The binder covers a broad surface of a 1-acyl-sn-glycerol-3-phosphate acyltransferase from a Bacteroidales bacterium, spanning hydrophobic helix faces, short strands and loops rich in lysine and arginine. It is a 67-residue minibinder with four helices.

Target sequence: MLMAPIFGSKFWGYHPPKWWSRLTCWLALCRIKTRGHEHLDPKQSYVFVANHQGAFDIFLVYGFLKQTVVWMQKQSLRKIPFVGYASEKAGHVFVDNSSVTSRATTIENAKKKISKGVSMVIFPEGARTRTGKMGRFKRGAFYLAKDMELPIVPLTINGPFDVLKRNTLKLKPGQKMELVIHPPIATKNLTQTEMEKLMDHARDIIHSELWEKYK

Starting binder: MSWDDLSESEKRIALILAPLVYFIARGIPPSGDLRNMAFYLLAVLTGDDEFERALFSADDELDRKYR

This is the structural model for those sequences.
């Protein structure tokens, strides 16, 4: 095995995803900058909303965001052998496309997973960009944050688009990556009209810190 | 195929996946997060957009709940 004793079976079986994400970034020789950690209270739960550039978004967030995070996953994953079990053990929030599950049930399930200091990460674009440019935001993440009474934290992700393209083994080493943590935006007591403006504002904040090649 | 036949990119991807292969070879299940991240990387590498989105992006389903 190429792995030292610190990376033995017990390490990989029980170690948090943070270290594997950092190892992944180091193996890809990524040059990583982060800023805005001072905006966050480690005891506060947030809804992080980020642009989605590439596969390494996941590793950048897990490895370099200090908060413990969970993700939104499709309910259909629960039916896939091994994948469903892994997702259940990870404590992620499942959302289904059926009309049977109410909004209140979805919020209650999310609240069970989001204890103090545990935050949620959502990509409101719904998919990775194919062009490098940021797409339209869907509203669901923002209204979930409002219903959970959690602040929204915009994240700007720069760089992962150029690290690994979809459907390829061509990993480009040495790429710069940046995670920008913006100040939290309160969602408590906002009207529906104010929430729609907040969504546009969050998108503008994220866009403002994109590198020029992604604008 | 030998190690020396791999491009540098292929070698790095192999090293990133090696911990998962090691756990499988030892019969020791990795944590759920580690498995999901490995599945995500494999979905990206194989171009399985549906599986990729299911793992870390349920925004369509969430958006539907708020219509």
């Amino acid at each position: 095995m190429l792995m030292a004793p610190i990376f033995g079976s017990k390490f990989w079986g029980y170690h948090p995803p943070k270290w594997w994400s950092r190892l992944t970034c180091w193996l890809a020789l990524c040059r990583i900058k982060t800023r805005g950690h001072e905006h966050l209270d480690p005891k506060q739960s947030y809804v992080f909303v980020a642009n989605h550039q590439g596969a390494f978004d996941i590793f950048l967030v897990y490895g370099f965001l200090k908060q413990t995070v969970v993700w939104m996953q499709k309910q259909s994953l629960r039916k896939i052998p091994f994948v469903g079990y892994a997702s259940e053990k990870a404590g992620h929030v499942f959302v289904d496309n059926s009309s049977v599950t109410s909004r209140a049930t979805t919020i209650e399930n999310a609240k069970k997973k989001i204890s103090k200091g545990v935050s949620m990460v959502i990509f409101p674009e719904g998919a990775r960009t194919r062009t490098g440019k940021m797409g339209r935001f869907k509203r669901g993440a923002f209204y979930l944050a409002k219903d959970m009474e959690l602040p929204i934290v915009p994240l700007t992700i720069n760089g992962p688009f150029d690290v690994l393209k979809r459907n390829t083994l061509k990993l480009k080493p040495g790429q710069k990556m940046e995670l920008v943590i913006h100040p939290p935006i309160a969602t408590k007591n906002l009207t529906q009209t104010e929430m729609e403006k907040l969504m546009d504002h969050a998108r503008d904040i994220i866009h403002s810190e994109l590198w020029e090649k992604y604008k | 195929m030998s190690w020396d036949d791999l491009s540098e990119s292929e070698k790095r991807i192999a090293l990133i996946l090696a911990p998962l292969v090691y756990f499988i070879a030892r019969g020791i299940p990795p944590s759920g997060d580690l498995r999901n991240m490995a599945f995500y990387l494999l979905a990206v590498l194989t171009g399985d957009d549906e599986f990729e989105r299911a793992l870390f992006s349920a925004d369509d389903e969430l958006d539907r709940k708020y219509r």

All structures and binding effects here are model predictions, and experiments could show otherwise. Each design mutates the parent sequence, the best binder up to that point, and is compared with it.

## Design 1: D59Y

Predicted affinity decreases with D59Y. Binder D59, in helix 4, lightly contacts target I122, F123, P124 and K138. The variant has no reliable modelled pose, but a bulky ring may not fit where the small carboxylate sits. The parent stays.

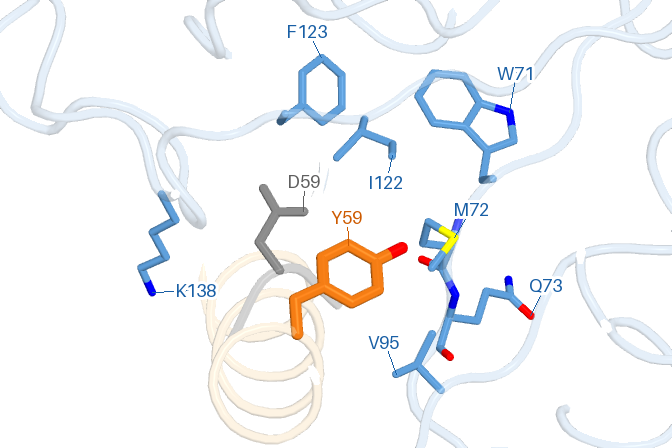
D59Y laid onto the parent's pose near target I122, F123 and K138, with the old side chain gray, the new one orange and target residues blue. These views use one predicted model apiece and draw its polar contacts as dashes; the discussion ignores those that don't recur across predictions.

## Design 2: G47L

Under G47L, the interface is expected to weaken. Binder G47 lies in the loop after helix 2, grazing target R166 and N167. The variant cannot be placed with confidence; leucine may crowd these residues or strain a turn suited to glycine. The mutation is dropped.

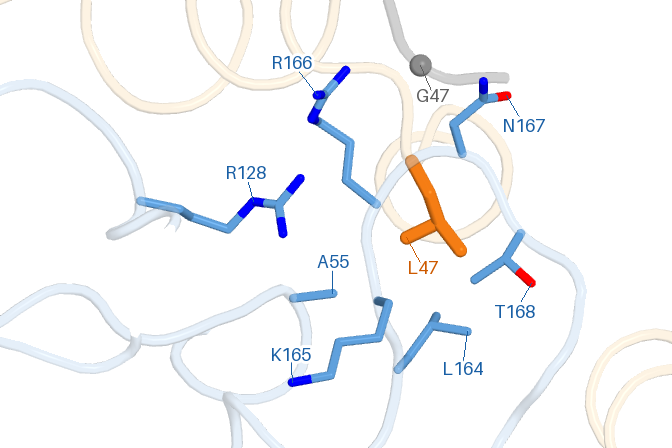
G47L laid onto the parent's pose near target R166 and N167.

## Design 3: D33T and K65F

Following D33T and K65F, the target is predicted to be bound better. In binder helix 2, T33 stays against target P17 and Y62 but loses the aspartate's hydrogen bonds to Y62 and H92. Binder N36 now hydrogen-bonds to target H92 and Q73.

In helix 4, binder F65 trades the lysine's hydrogen bonds and salt bridge to target D96 for packing against N97, R103, T106 and I107. Burying the ring plausibly helps, although neither mutation is tested alone. Both enter the parent sequence.

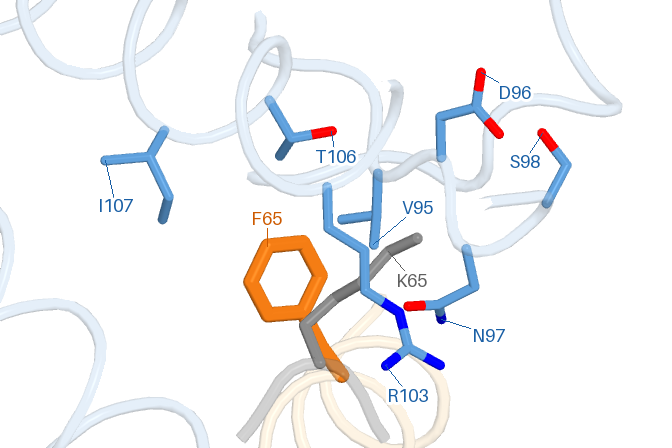
K65F beside target D96, N97, R103, T106 and I107.

## Design 4: F39I and A54I

Modelling suggests that the binder loses affinity upon F39I and A54I. Binder F39, in helix 2, rests on target F82 and V83. Binder A54, in helix 3, meets target L77 and shares a backbone hydrogen bond with K74. With no dependable pose, either lost aromatic packing or crowding of that backbone pairing could be responsible. Neither mutation is kept.

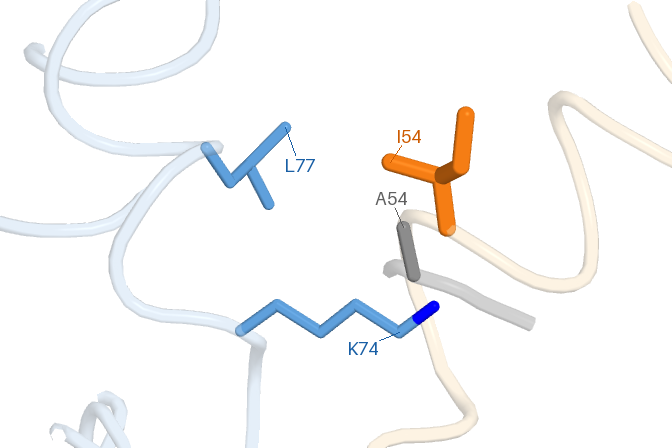
A54I beside target K74 and L77.

## Design 5: I16A and Y66F

Computed affinity falls with I16A and Y66F. Binder I16, in helix 1, lies against target W20, T24 and L27. Binder Y66, in helix 4, contacts target G140, Y143 and L144 and hydrogen-bonds to D147. The pair removes hydrophobic bulk and a hydroxyl, but the variant's pose is uncertain and the effects cannot be separated here. The parent stays.

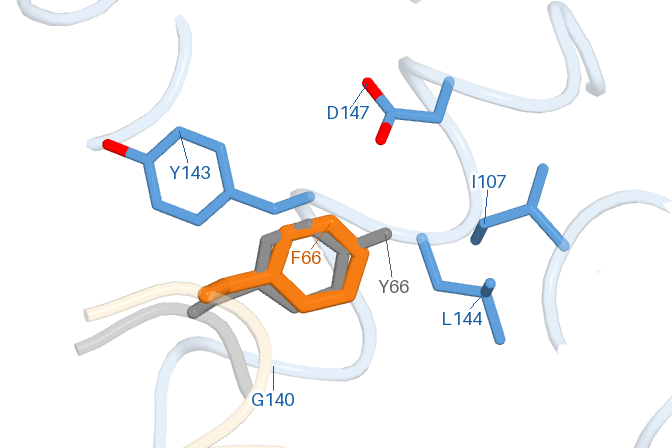
Y66F near target Y143, L144 and D147.

## Design 6: F56Y

Under F56Y, the modelled interface is about as strong as before. Either ring at this position in binder helix 3 sits against target I58 and W71. The hydroxyl finds no hydrogen-bond partner on the target, so it seems merely tolerated. The parent keeps phenylalanine.

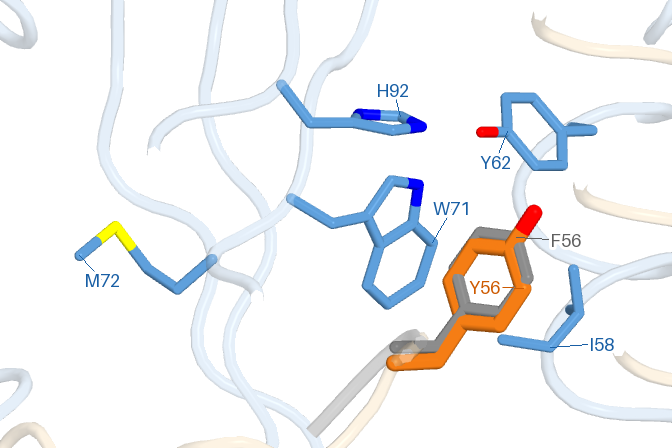
F56Y beside target I58 and W71.

## Design 7: E10Q and M37F

With E10Q and M37F, the target is predicted to be bound far less well. Binder E10, in helix 1, only brushes target L169, whereas M37, in helix 2, nestles among target P17, W20, F59 and Y62. No trustworthy pose emerges. A rigid ring in a space fitted to flexible methionine is the likelier cause, though it is not isolated. Both are discarded.

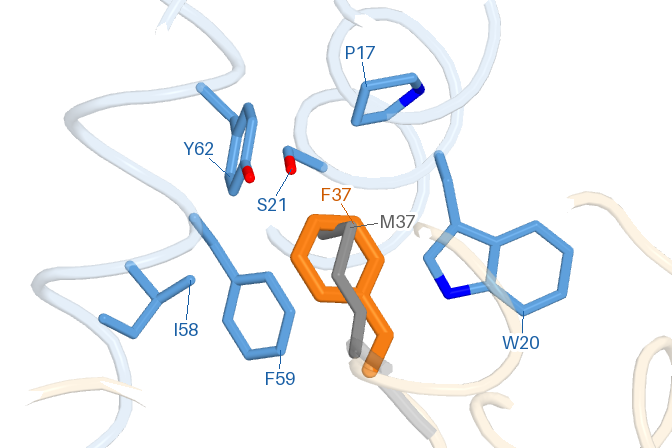
M37F among target P17, W20, F59 and Y62.

## Design 8: I16A

Modelling suggests that I16A alone costs affinity. Alanine scarcely reaches target W20, T24 and L27, which isoleucine covers. Nearby, binder S9 and R12 lose hydrogen bonds to the backbone of target L171 and L27, respectively, suggesting that I16 helps seat helix 1. This mutation could account for the loss in design 5, leaving Y66F unresolved. Isoleucine stays.

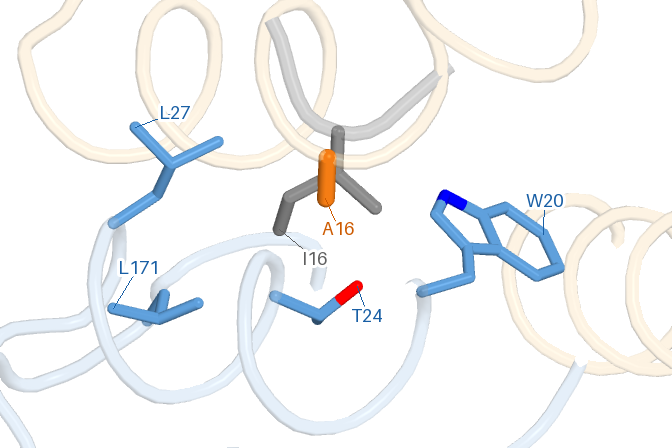
I16A facing target W20, T24 and L27.

## Design 9: E61K

Predicted affinity drops following E61K. Binder E61, in helix 4, lies against target K74 and V95 and hydrogen-bonds to N97. The variant's placement is unreliable, but reversing the charge beside target K74 probably introduces repulsion. Glutamate stays.

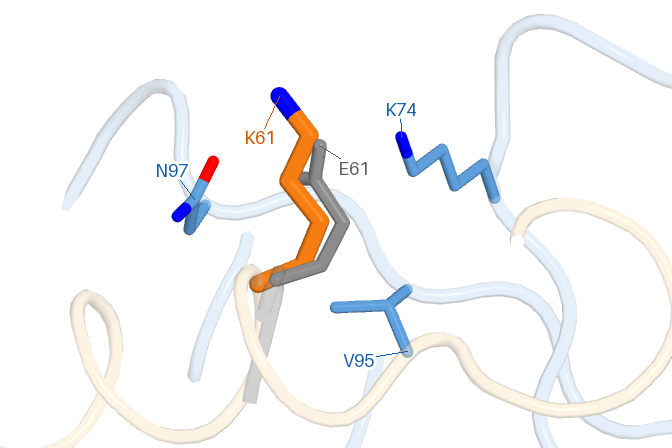
E61K near target K74, V95 and N97.

## Design 10: A58G

Under A58G, the interface is expected to strengthen. Binder A58, at the start of helix 4, presses against target M72 and Q73, while glycine only skims M72. Reduced contact does not explain the gain; removing the methyl group might relieve a tight fit. G58 joins the parent sequence.

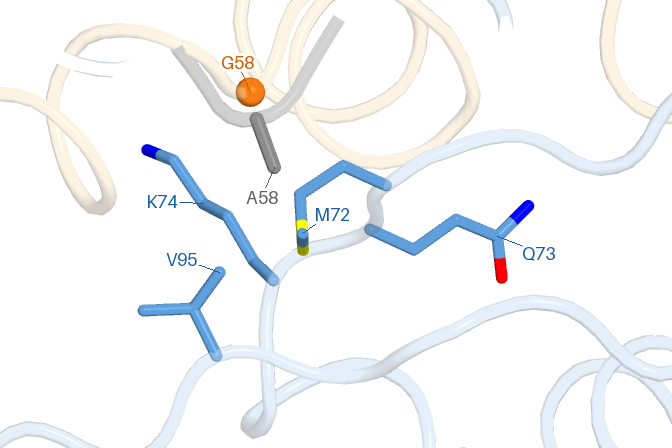
A58G beside target M72 and Q73.

## Design 11: L34V

Following L34V, the target is predicted to be bound more tightly. In binder helix 2, valine meets the same target residues as leucine: P16, P17 and W20. Farther away, binder D49 gains packing against target R166. The shorter side chain may fit more comfortably, although the contacts give no clear reason. V34 is carried forward.

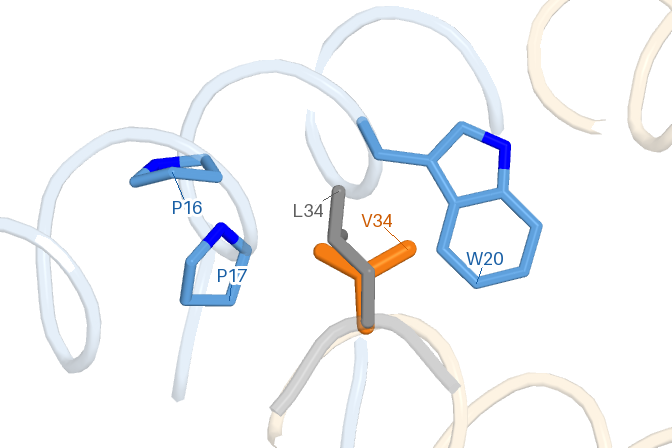
L34V against target P16, P17 and W20.

## Design 12: L41W

Modelling suggests a large loss of affinity upon L41W. Binder L41, in helix 2, makes only light contact with target F59 and L164. Tryptophan reaches target W20, F56 and F59, but binder I16 loses its packing against W20, M37 loses target I58, and V44 loses its backbone hydrogen bond to target N167. The large ring appears to wedge neighbouring contacts apart. Leucine stays.

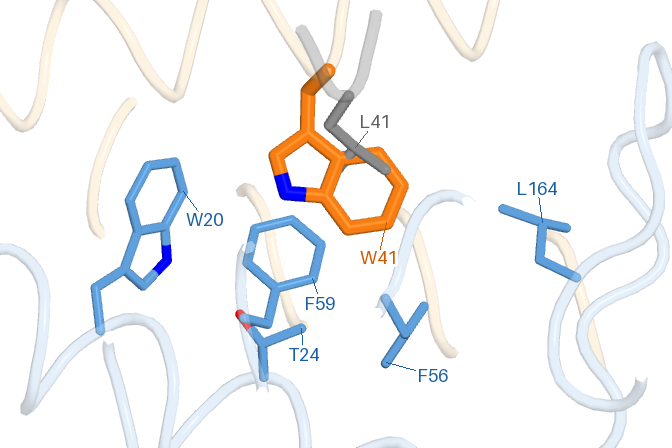
L41W among target W20, F56 and F59.

## Design 13: R35I and F56Y

Computed affinity increases with R35I and F56Y. In binder helix 2, R35 only grazes target Y85 and A86, whereas isoleucine settles against A86, and binder N36 gains packing against target S87. Binder Y56 keeps the ring's contacts with target I58 and W71. Because F56Y alone is neutral in design 6, a better hydrophobic fit at position 35 is the likelier explanation, although the parent has changed since then. Both are kept.

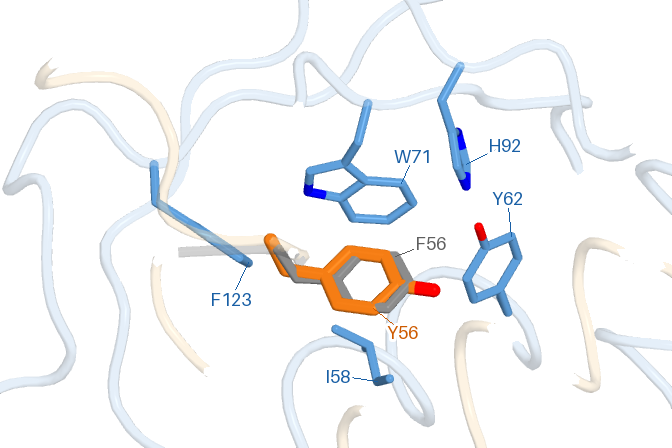
F56Y next to target I58 and W71.

## Design 14: L20F

Under L20F, the modelled interface becomes weaker. Binder L20, in helix 1, leans on target W20, but phenylalanine keeps no consistent contact with the target. The ring apparently cannot take up leucine's position, and no aromatic stacking results. The parent stays.

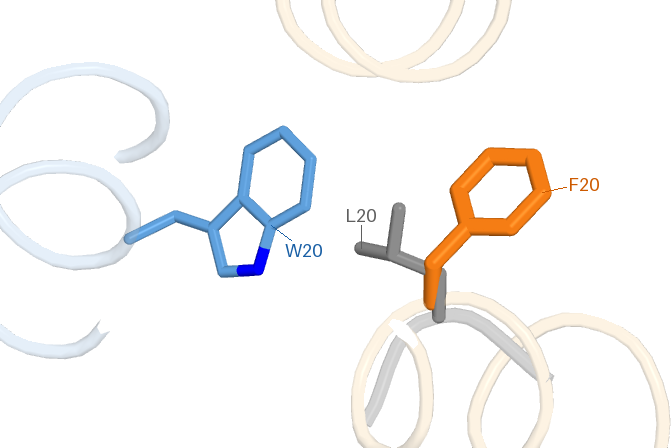
L20F near target W20.

## Design 15: I13V

Following I13V, the target is expected to be bound less well. Binder I13, in helix 1, fits against target L169 and L171, which the shorter valine hardly reaches. Binder L45 also loses its backbone hydrogen bond to target T168, so the extra carbon may help hold this target loop. Isoleucine stays.

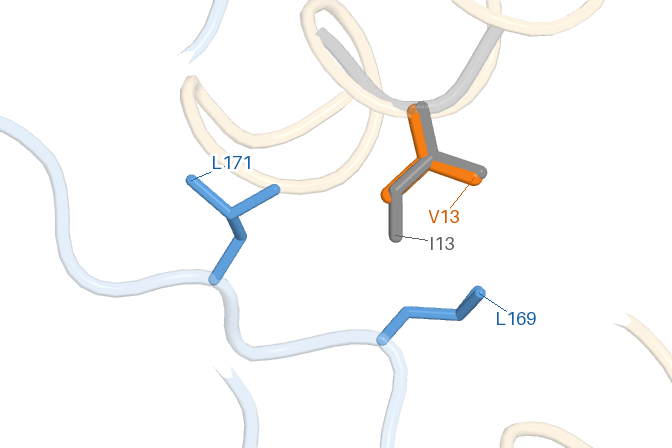
I13V facing target L169 and L171.

## Design 16: R12W and F65Q

Modelling suggests that the binder loses much affinity upon R12W and F65Q. In helix 1, binder R12 hydrogen-bonds to the backbone of target L27 and contacts L29 and P173. Tryptophan loses that bond and lies against L27, A28, L171 and P173, while binder E10 and L15 lose packing.

Binder Q65 hydrogen-bonds to target D96, N97, S102 and T106 but gives up the ring's contacts with V95 and I107. As in design 3, the pair with F65 is favored over one with a polar residue there, but either mutation could cause this loss. Neither is kept.

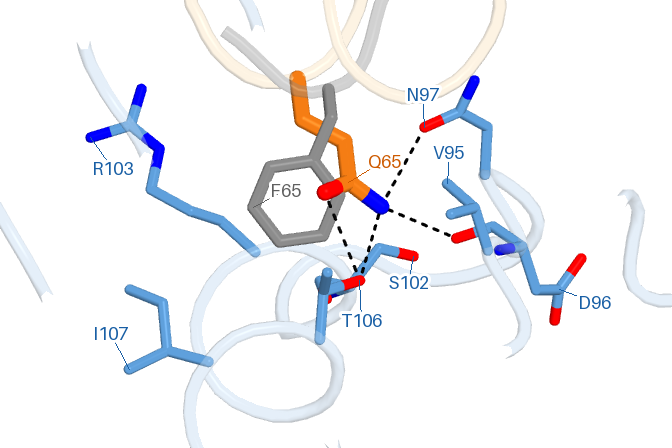
F65Q among target V95, N97, T106 and I107.

## What the predictions favor

The best binder is design 13, carrying D33T, L34V, R35I, F56Y, A58G and K65F. It is predicted to bind far better than the starting sequence, with a confidently modelled interface.

Final binder: MSWDDLSESEKRIALILAPLVYFIARGIPPSGTVINMAFYLLAVLTGDDEFERALYSGDDELDRFYR

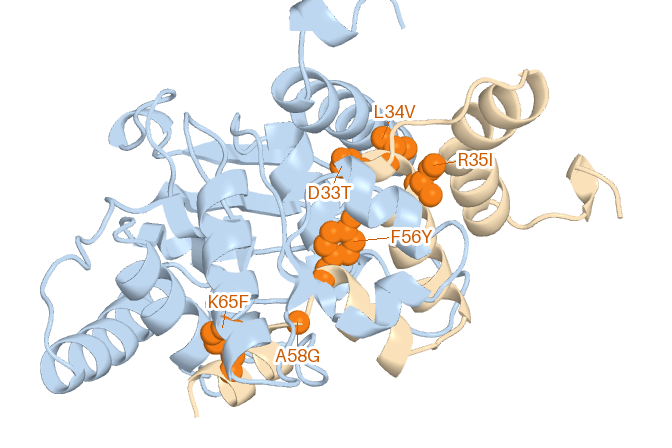
The final complex, with the target pale blue, the binder pale orange and side chains that differ from the start as orange spheres.

The predictions favor well-fitted aliphatic side chains along binder helices 1 and 2: I13 against target L169 and L171, I16 against W20, T24 and L27, and L20 and V34 against W20. Binder M37 beside target F59 and Y62, I35 against A86, and F65 against V95 and I107 also appear favorable, though that evidence comes from paired mutations. Binder position 56 accepts phenylalanine or tyrosine against target I58 and W71.

Elsewhere, the models favor glycine at binder positions 47 and 58, aspartate at 59 and glutamate at 61, beside target K74. The final model also has untested salt bridges from binder D49, E52, D60 and D63 to the target's basic residues.

The changes to avoid, by these predictions, are shortening binder I13 or I16, placing a positive charge at 61, and adding bulk at 20, 41, 47 or 59, even where the existing side chain makes little contact.